Varying a nanobody against bacterial 7,8-dihydroneopterin aldolase

The target is bacterial 7,8-dihydroneopterin aldolase: MIIKINEIQLFGYHGLYEEEKENGQNFIISLSIDIDYMDNNDKIENTLDYTKILNEVKDTFNQKRYNLIESLAVAISDNLMTNKKIKSLDISIKKESPPIDAKLSSVEVNLRKIR

The starting nanobody, numbered sequentially along its chain, is: EVQLQESGGGLVQAGGSLRLSCAASGSSLSIYNVGWYRQAPGKQREVVAVIVKNGKTWYVDSVKGRFTISRDNAKNTVYLQMNSLKPEDTAVYYCNVHIGRSPFEQEWGKGTLVTVSS

Structure prediction before any mutation:
Amino acid sequence: MIIKINEIQLFGYHGLYEEEKENGQNFIISLSIDIDYMDNNDKIENTLDYTKILNEVKDTFNQKRYNLIESLAVAISDNLMTNKKIKSLDISIKKESPPIDAKLSSVEVNLRKIR
Amino acid sequence: EVQLQESGGGLVQAGGSLRLSCAASGSSLSIYNVGWYRQAPGKQREVVAVIVKNGKTWYVDSVKGRFTISRDNAKNTVYLQMNSLKPEDTAVYYCNVHIGRSPFEQEWGKGTLVTVSS
């Protein structure tokens, strides 16, 4: 069973450049989570609690500033993968306003973790 | 040392407007990034809008076009103008100051309740 949590919007100070550290920017995080199928009996404790997943993403995002969004992606995915119900996890992290002298809308990192 | 006090919350009907104020004492708001956050019952606190010390603004998508953050340095106050309010905007609203590089250097207000009735 695939559960998708799309376009979590967080404001933060991750980044290598001084402007990113001082002014911050918007980050967009998307998850695709593969869990083992089970009869959940319509009970949240028998399936993935996506409120708890969202809270873990927010907590990891805010706990430490990372220079590289790759490092942020690893930190979030590693923390989420401690949940044994998760078989695999795809995470996407985008920076919307990087201070790069280039015509682009975002920079994005994708990471896949498999159990 | 900076202390923050929110005001302007209350009960309003859907489609209505409120203006929240965040007044600071002990330090000038002009040196901080200032944010408005909200916490609905049973949810984590979420960022709503940020005004950076250089004047740049940011909004979460759910409030773009309806909410406006602004700063009045003479009054040492940051505002959140909330238009076209919806029941899902019901929350306790907090203002917060950041000293950019470190999320550990934050100061929070005590919050003001906004209730939007349908």

All the structures and binding effects here come from computation, and none has been measured.

1. We begin with R101E and P103H, in the binder's CDR3 loop. R101 forms salt bridges with target E18 and E22 and rests against K21 and E22, while P103 just grazes target N62. The pair is predicted to impair binding, so the starting design remains our parent sequence, the one we build on. The variant has no reliable placement on the target, but a glutamate facing other glutamates would plausibly turn attraction into repulsion.

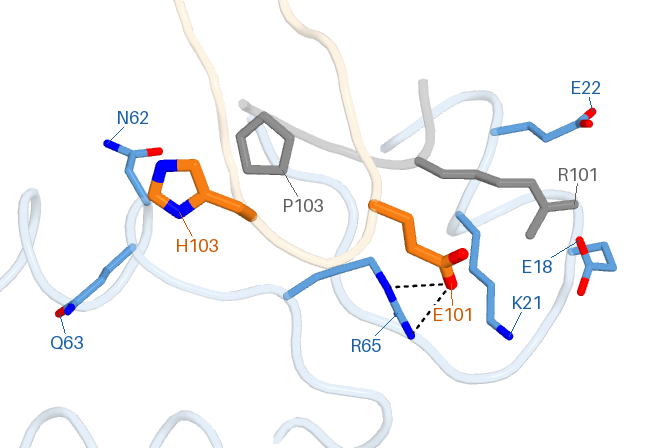
R101E and P103H near target E18, K21, E22 and N62, with old side chains gray, new ones orange and target residues blue. In every panel, a dashed line is a polar contact in that particular model; the discussion ignores those that don't recur across predictions.

2. Next come K53Y in CDR2, and H98F and F104Q in CDR3. K53 makes a salt bridge with target E22, H98 packs and hydrogen-bonds with target Y13, and F104 brushes target Q63. Predicted affinity falls. The new contacts are uncertain, though chemistry suggests a reason: tyrosine lacks lysine's charge, and phenylalanine cannot supply histidine's hydrogen bond.

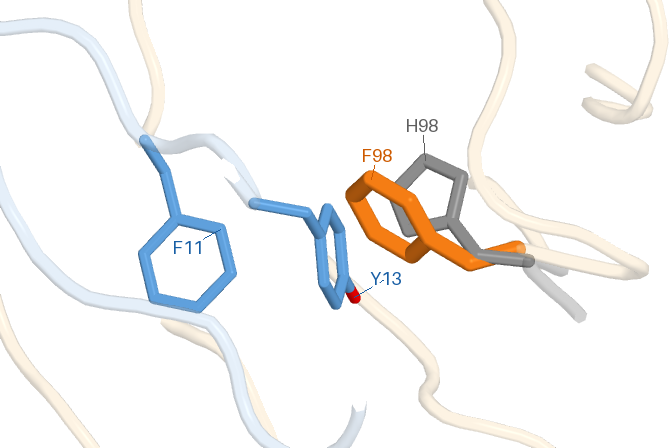
H98F beside target F11 and Y13.

3. Now take N33S, V52Y and P103H. In CDR1, N33 hydrogen-bonds to target Y13 and the backbone of E22. In CDR2, V52 leans on target N23, while P103 skims target N62. The modelled interaction gets weaker, and no dependable arrangement emerges. Serine may be too short for asparagine's bonds, or tyrosine too bulky beside N23.

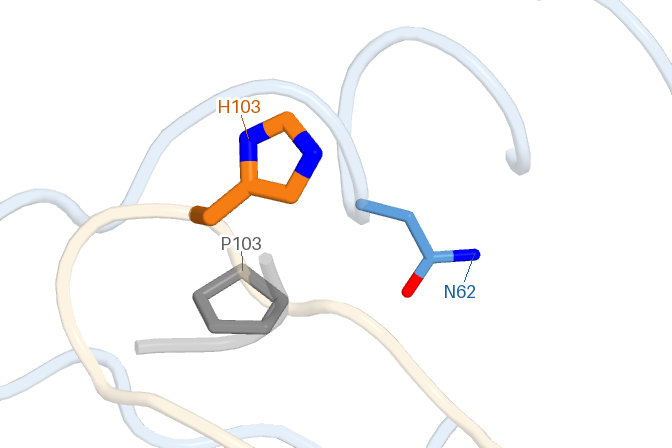
P103H beside target N62.

4. This variant pairs V52L with F104Q, changing the valine against target N23 and the phenylalanine at the edge of target Q63. Predicted affinity is essentially unchanged, and we keep the parent sequence. L52 still lies against N23, Q104 hydrogen-bonds to the backbone of Q63, and new packing appears on target F11, K58 and K64. Why these additions bring no advantage is unclear.

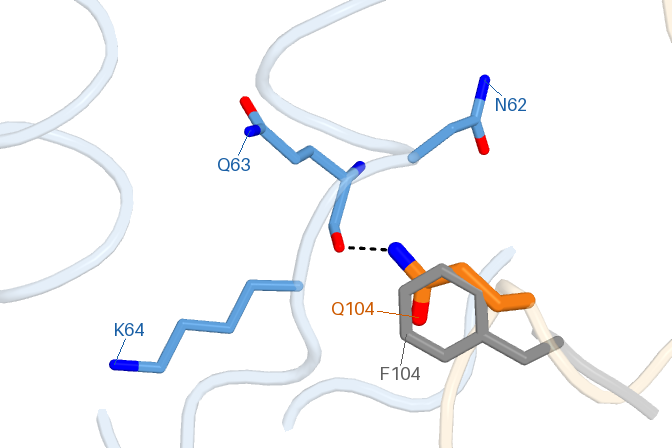
F104Q with target N62, Q63 and K64.

5. Consider V52S with G100P. The valine offers target N23 only nonpolar contact, and G100, in CDR3, hardly reaches target Y13 and K21. The modelled interface improves greatly, and this becomes the parent sequence. S52 adds a hydrogen bond to its packing on N23, and P100 settles against Y13. Elsewhere, binder Q44 bonds to target K58, V47 meets target F11 and K56 meets N23, although R101 loses its salt bridges. A small hydroxyl probably suits the amide of N23, and proline may steady the loop, but we cannot divide the credit.

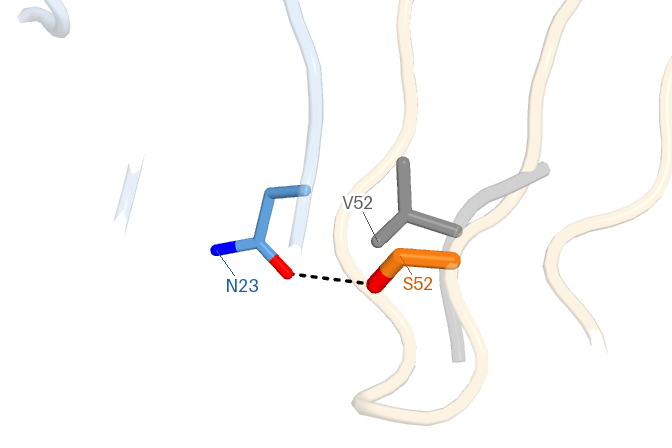
V52S beside target N23.

6. From there we make W58H and H98N. W58, in CDR2, covers target F11 and N26, while H98 lies against target F11 and Y13 and hydrogen-bonds to the latter. Predicted affinity falls sharply, leaving no trustworthy picture of the complex. Both side chains shrink, and they may give up packing without placing their polar groups where these could compensate.

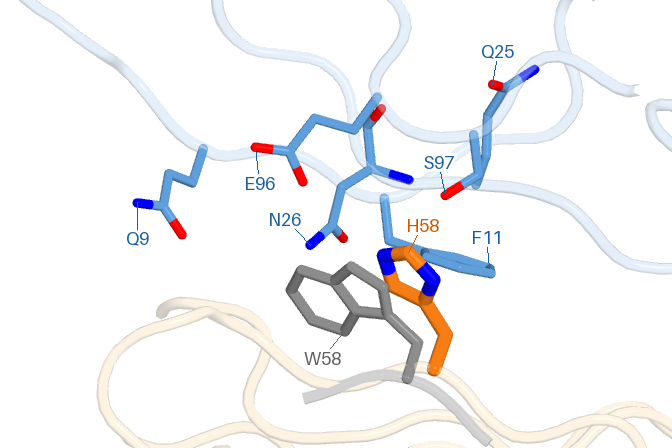
W58H among target Q9, F11, Q25 and N26.

7. The replacements here are N33L, N54T and S102A. N33 bonds to target Y13 and the E22 backbone, and N54, in CDR2, bonds to target N23. S102, in CDR3, touches target K64 and bonds to the backbone of R65. Together they are predicted to weaken binding severely. The binder's position is unresolved, but lost hydrogen bonds are a likely cause, since leucine and alanine side chains cannot form any.

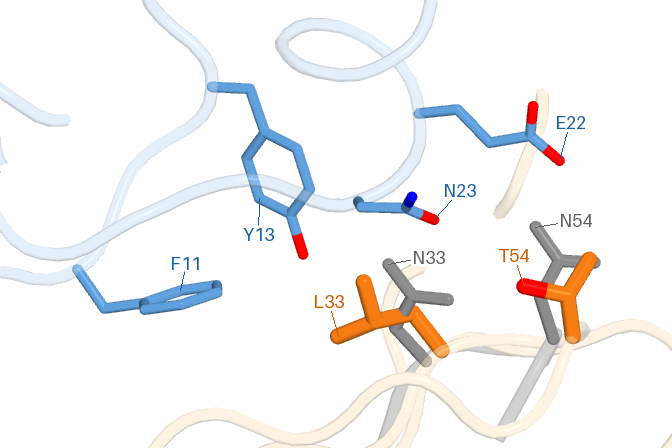
N33L and N54T with target F11, Y13, E22 and N23.

8. We turn to W58N and H98Q, replacing the tryptophan over target F11 and N26 and the histidine against target F11 and Y13. Predicted affinity rises, and both replacements enter the parent sequence. N58 touches F11 and hydrogen-bonds to N26, while Q98 preserves the bond to Y13. The backbone of binder Y59 also bonds to N26, and binder V60 meets target Q9. Compared with variant 6, these amides may simply have the reach and geometry their partners need.

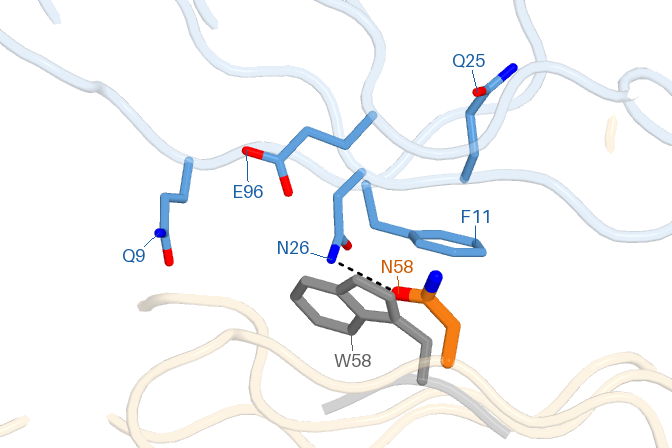
W58N among target Q9, F11, Q25 and N26.

9. What about N58D, R101K and F104S? N58 contacts target F11 and N26, and R101 now only grazes target R65. F104 rests on target Y13 and N62, with a backbone-to-backbone hydrogen bond to N62. The modelled interaction gets much weaker, and the new contacts cannot be assigned with confidence. A charge beside the F11 ring could be costly, as could losing the hydrophobic cover over Y13.

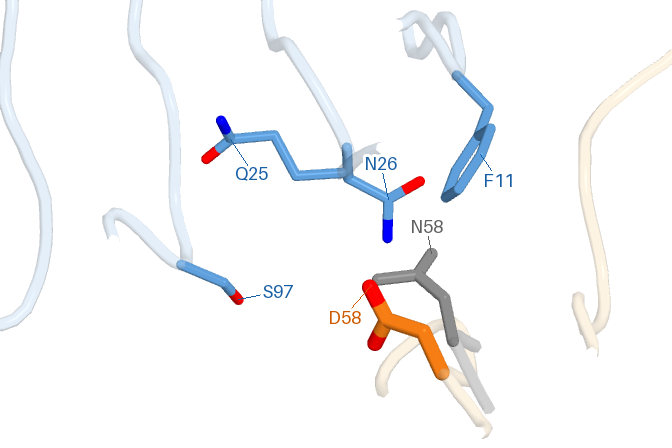
N58D with target F11, Q25 and N26.

10. Within CDR2, we try N54R, K56R and N58S. In this parent, N54 only skirts target E22 and N23, K56 lies along N23, and N58 touches target F11 and bonds to N26. Predicted affinity holds about level, so the parent sequence stays. R54 gains packing and a salt bridge with E22, R56 keeps to N23, and S58 bonds to N26 but leaves F11. The gain and the loss may cancel.

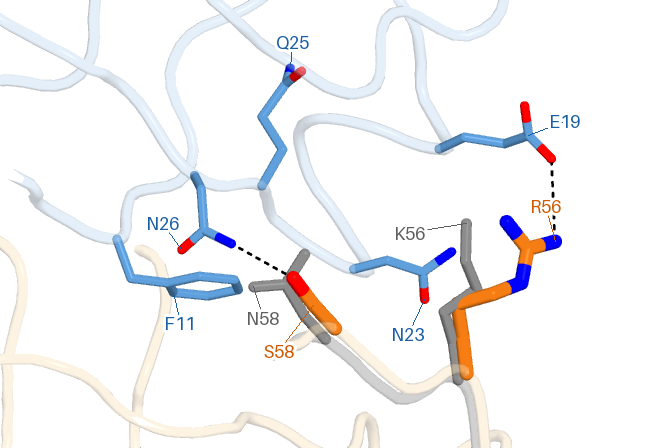
N58S and K56R with target F11, E19, N23 and N26.

11. Now we combine L29V, R101G and F104L. L29, in CDR1, has no lasting contact with the target, R101 brushes target R65, and F104 sits against target Y13 and N62. This set is predicted to improve binding and becomes the parent sequence. V29 and G101 engage the target no more than their predecessors, and L104 retains both the packing and the backbone bond to N62. Binder N33 gains packing on Y13, while Q44 loses a bond to target N55. Leucine may fit more comfortably, but such similar contacts leave the cause open.

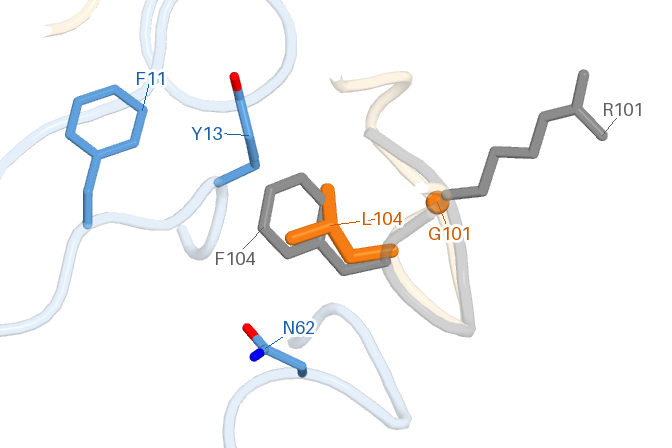
F104L and R101G with target F11, Y13 and N62.

12. Our next variant carries N58H, P100K and S102G. N58 contacts target F11 and N26, P100 rests on target Y13, and S102 holds target K64 and the R65 backbone. The modelled interface deteriorates badly. H58 touches target F11 and Q25 without bonding to N26, K100 finds no stable partner, and G102 scarcely reaches K64 or R65. These losses apparently outweigh gains elsewhere, including a salt bridge from binder K53 to target E22.

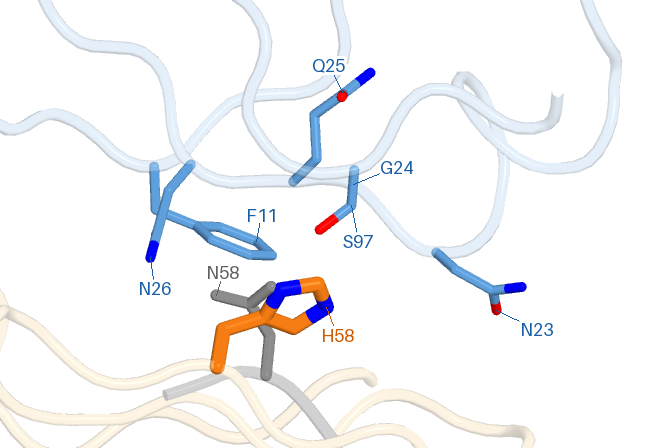
N58H beside target F11, Q25 and N26.

13. Take V50Y and N54F, both in CDR2. V50 lies against target F11, and N54 here hydrogen-bonds to target E22 and N23. Predicted affinity falls steeply. Y50 still meets F11, but F54 merely leans on E22, and a new salt bridge from binder K56 to target E19 does not rescue the variant. The missing hydrogen bonds are a plausible cause, though tyrosine could also crowd F11.

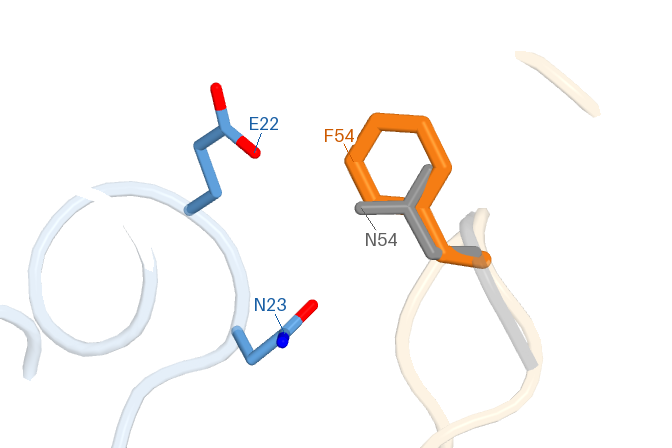
N54F beside target E22 and N23.

14. Back in CDR3, we make G101Q and P103N. G101 is in marginal contact with target R65, and P103 rests on target Q63. The pair is predicted to weaken binding. Q101 packs on target K21 and bonds with it backbone to backbone, while N103 touches target N62 and bonds to the backbones of Y13 and F61. However, binder N33 and P100 stop packing on Y13, and N54 loses its bond to target N23. The loop seems to rearrange at the expense of more useful contacts.

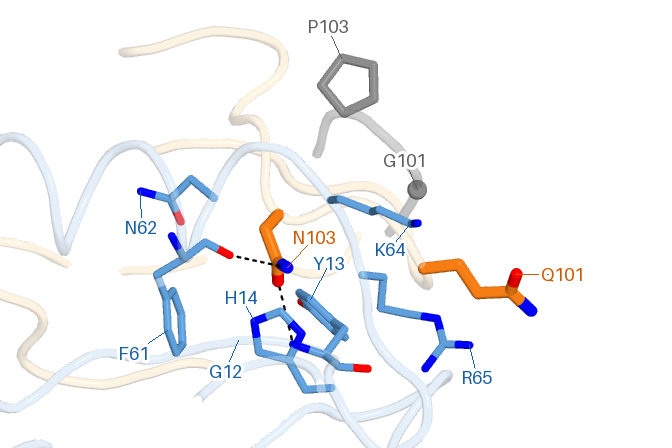
P103N and G101Q near target Y13, F61 and N62, with the old binder laid onto the new pose.

15. Here K56R accompanies Q98H, which restores the original histidine. K56 lies along target N23, and Q98 hydrogen-bonds to target Y13. The modelled interaction gets far weaker. R56 stays on N23, and H98 keeps the bond while adding packing on target F11 and Y13. Yet binder N33 no longer packs on Y13, and S102 lets go of target K64 and R65. Since K56R was tolerated in variant 10, I suspect the histidine ring displaces its neighbours, although neither replacement is tested alone.

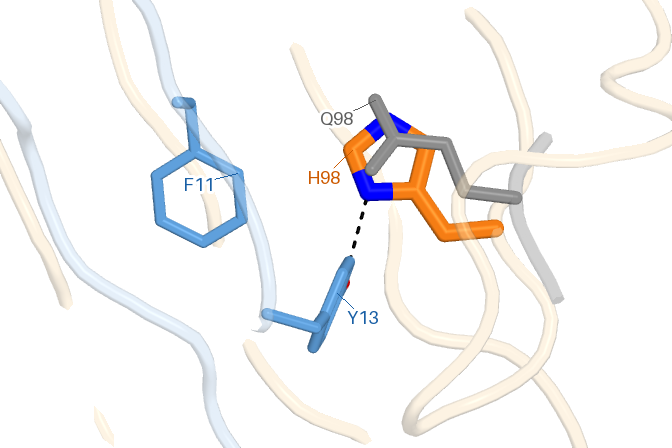
Q98H beside target F11 and Y13.

16. We now pair V50T with another reversion, L104F. V50 touches target F11, while L104 packs against target Y13 and N62 and bonds to the N62 backbone. These replacements are predicted to impair binding greatly. T50 remains on F11, but F104 moves to target Q63 and K64. Binder P100 leaves Y13, and S102 loses target K64 and R65. Phenylalanine did reach Y13 in an earlier parent, so this shift probably depends on the surrounding sequence as well as ring size.

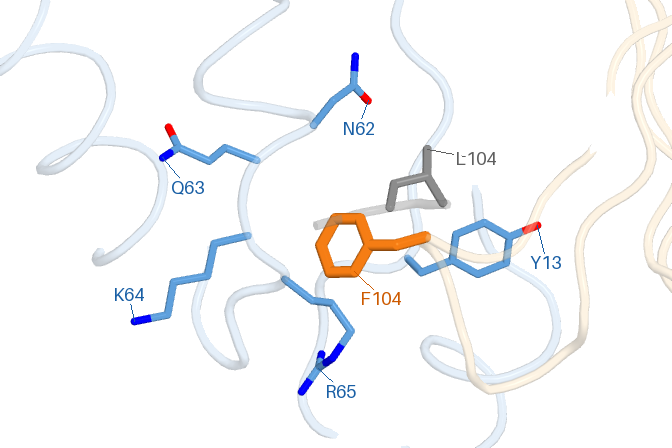
L104F with target Y13, N62, Q63 and K64.

17. Consider S52T, S102R and L104Y. S52 packs and bonds with target N23, S102 engages target K64 and R65, and L104 spans target Y13 and N62. The modelled interface deteriorates. T52 keeps only the packing, R102 has no consistent partner, and Y104 lies on target N62 and Q63. As in variant 14, binder P100 moves from Y13 to target E22, and N33 stops packing on Y13. The larger side chains may push CDR3 out of position and disturb the bonding around N23.

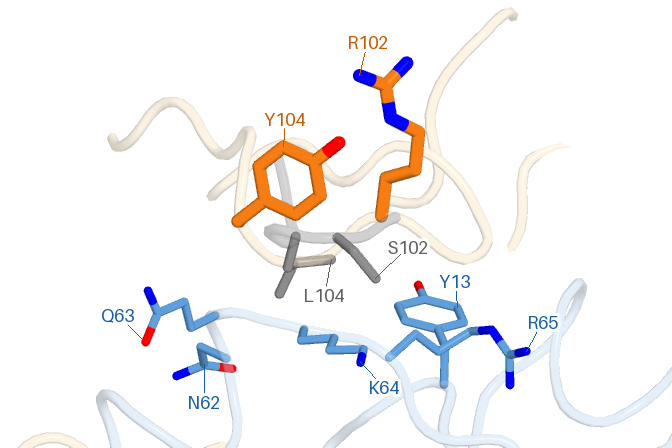
L104Y and S102R with target Y13, N62, Q63, K64 and R65.

18. This variant brings K56Y, N58Y and G101R. K56 rests on target N23, N58 touches target F11 and bonds to N26, and G101 skims target R65. Predicted affinity falls. Y56 stays on N23, Y58 covers F11 and N26 and bonds to target E96, and R101 makes no persistent contact. Hydrogen bonding to N26 from binder positions 58 and 59 disappears, as does the bond from the binder's R45 backbone to target K58. A ring at binder position 58 may hold the neighbouring backbone too far away.

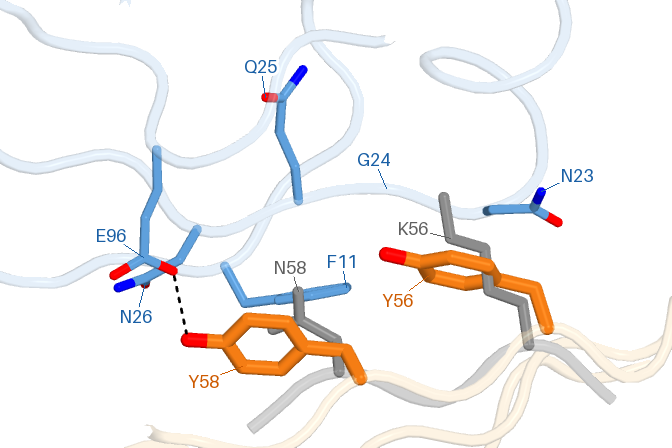
N58Y and K56Y with target F11, N23, N26 and E96.

19. Then we have K56R, Y59D and L104H. K56 contacts target N23, Y59 in CDR2 bonds through its backbone to target N26, and L104 lies against target Y13 and N62. The combination is predicted to weaken binding substantially, and the parent sequence stands. Without a credible bound structure, we can only guess that histidine is too polar for leucine's place, or that aspartate unsettles the backbone near N26.

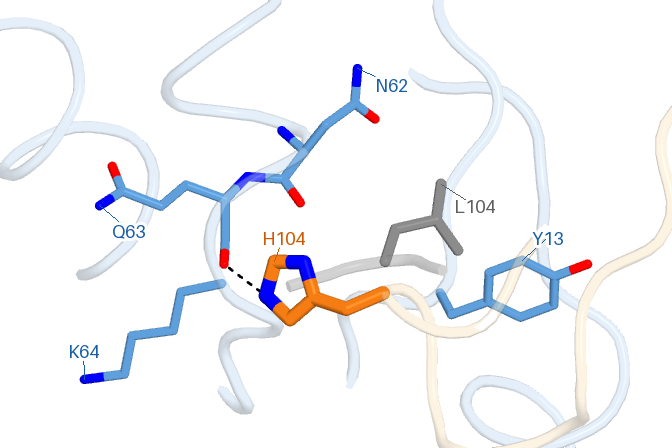
L104H with target Y13, N62, Q63 and K64.

The best design overall is therefore variant 11, which carries L29V, V52S, W58N, H98Q, G100P, R101G and F104L. Its interface is confidently modelled, and its predicted binding is far stronger than that of the starting nanobody.

Its sequence is: EVQLQESGGGLVQAGGSLRLSCAASGSSVSIYNVGWYRQAPGKQREVVAVISKNGKTNYVDSVKGRFTISRDNAKNTVYLQMNSLKPEDTAVYYCNVQIPGSPLEQEWGKGTLVTVSS

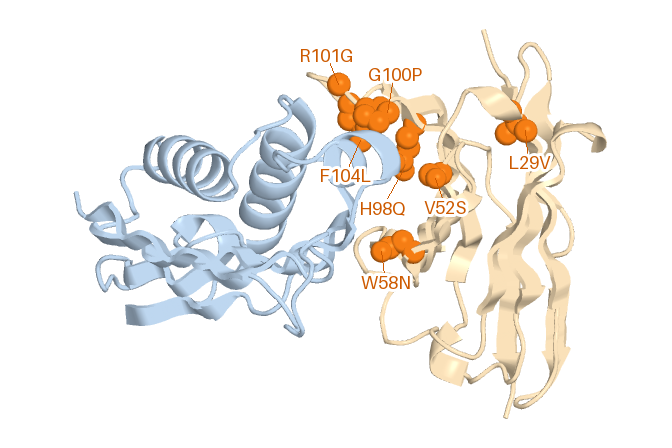
The whole final complex, with the target pale blue, the binder pale orange and side chains that differ from the start as orange spheres.

So what does this target want from a binder? The replacements all came in groups, so preferences at single positions are inferences. Around target Y13, the predictions favor hydrogen-bonding amides at binder positions 33 and 98, with compact nonpolar packing from proline at 100 and leucine at 104. In the same CDR3 loop, they favor a small hydroxyl at 102 for the backbone of target R65, and proline at 103 against target Q63.

Along target E22, N23 and N26, they favor small polar side chains in CDR2: serine at 52 and asparagine at 54 and 58. Target F11 is covered by modest hydrophobic residues, the binder's valines at 47 and 50, and framework Q44 and R45 add hydrogen bonds to target K58.

The predictions disfavor combinations that put rings at these polar CDR2 sites, remove the hydrogen bonds of binder N33 or S102, or draw CDR3 away from Y13. Variants with an acid at binder position 58, 59 or 101 also fare poorly. Extra salt bridges are no dependable remedy, and what the predictions favor most is keeping the packing around Y13 and the nearby hydrogen bonds intact together.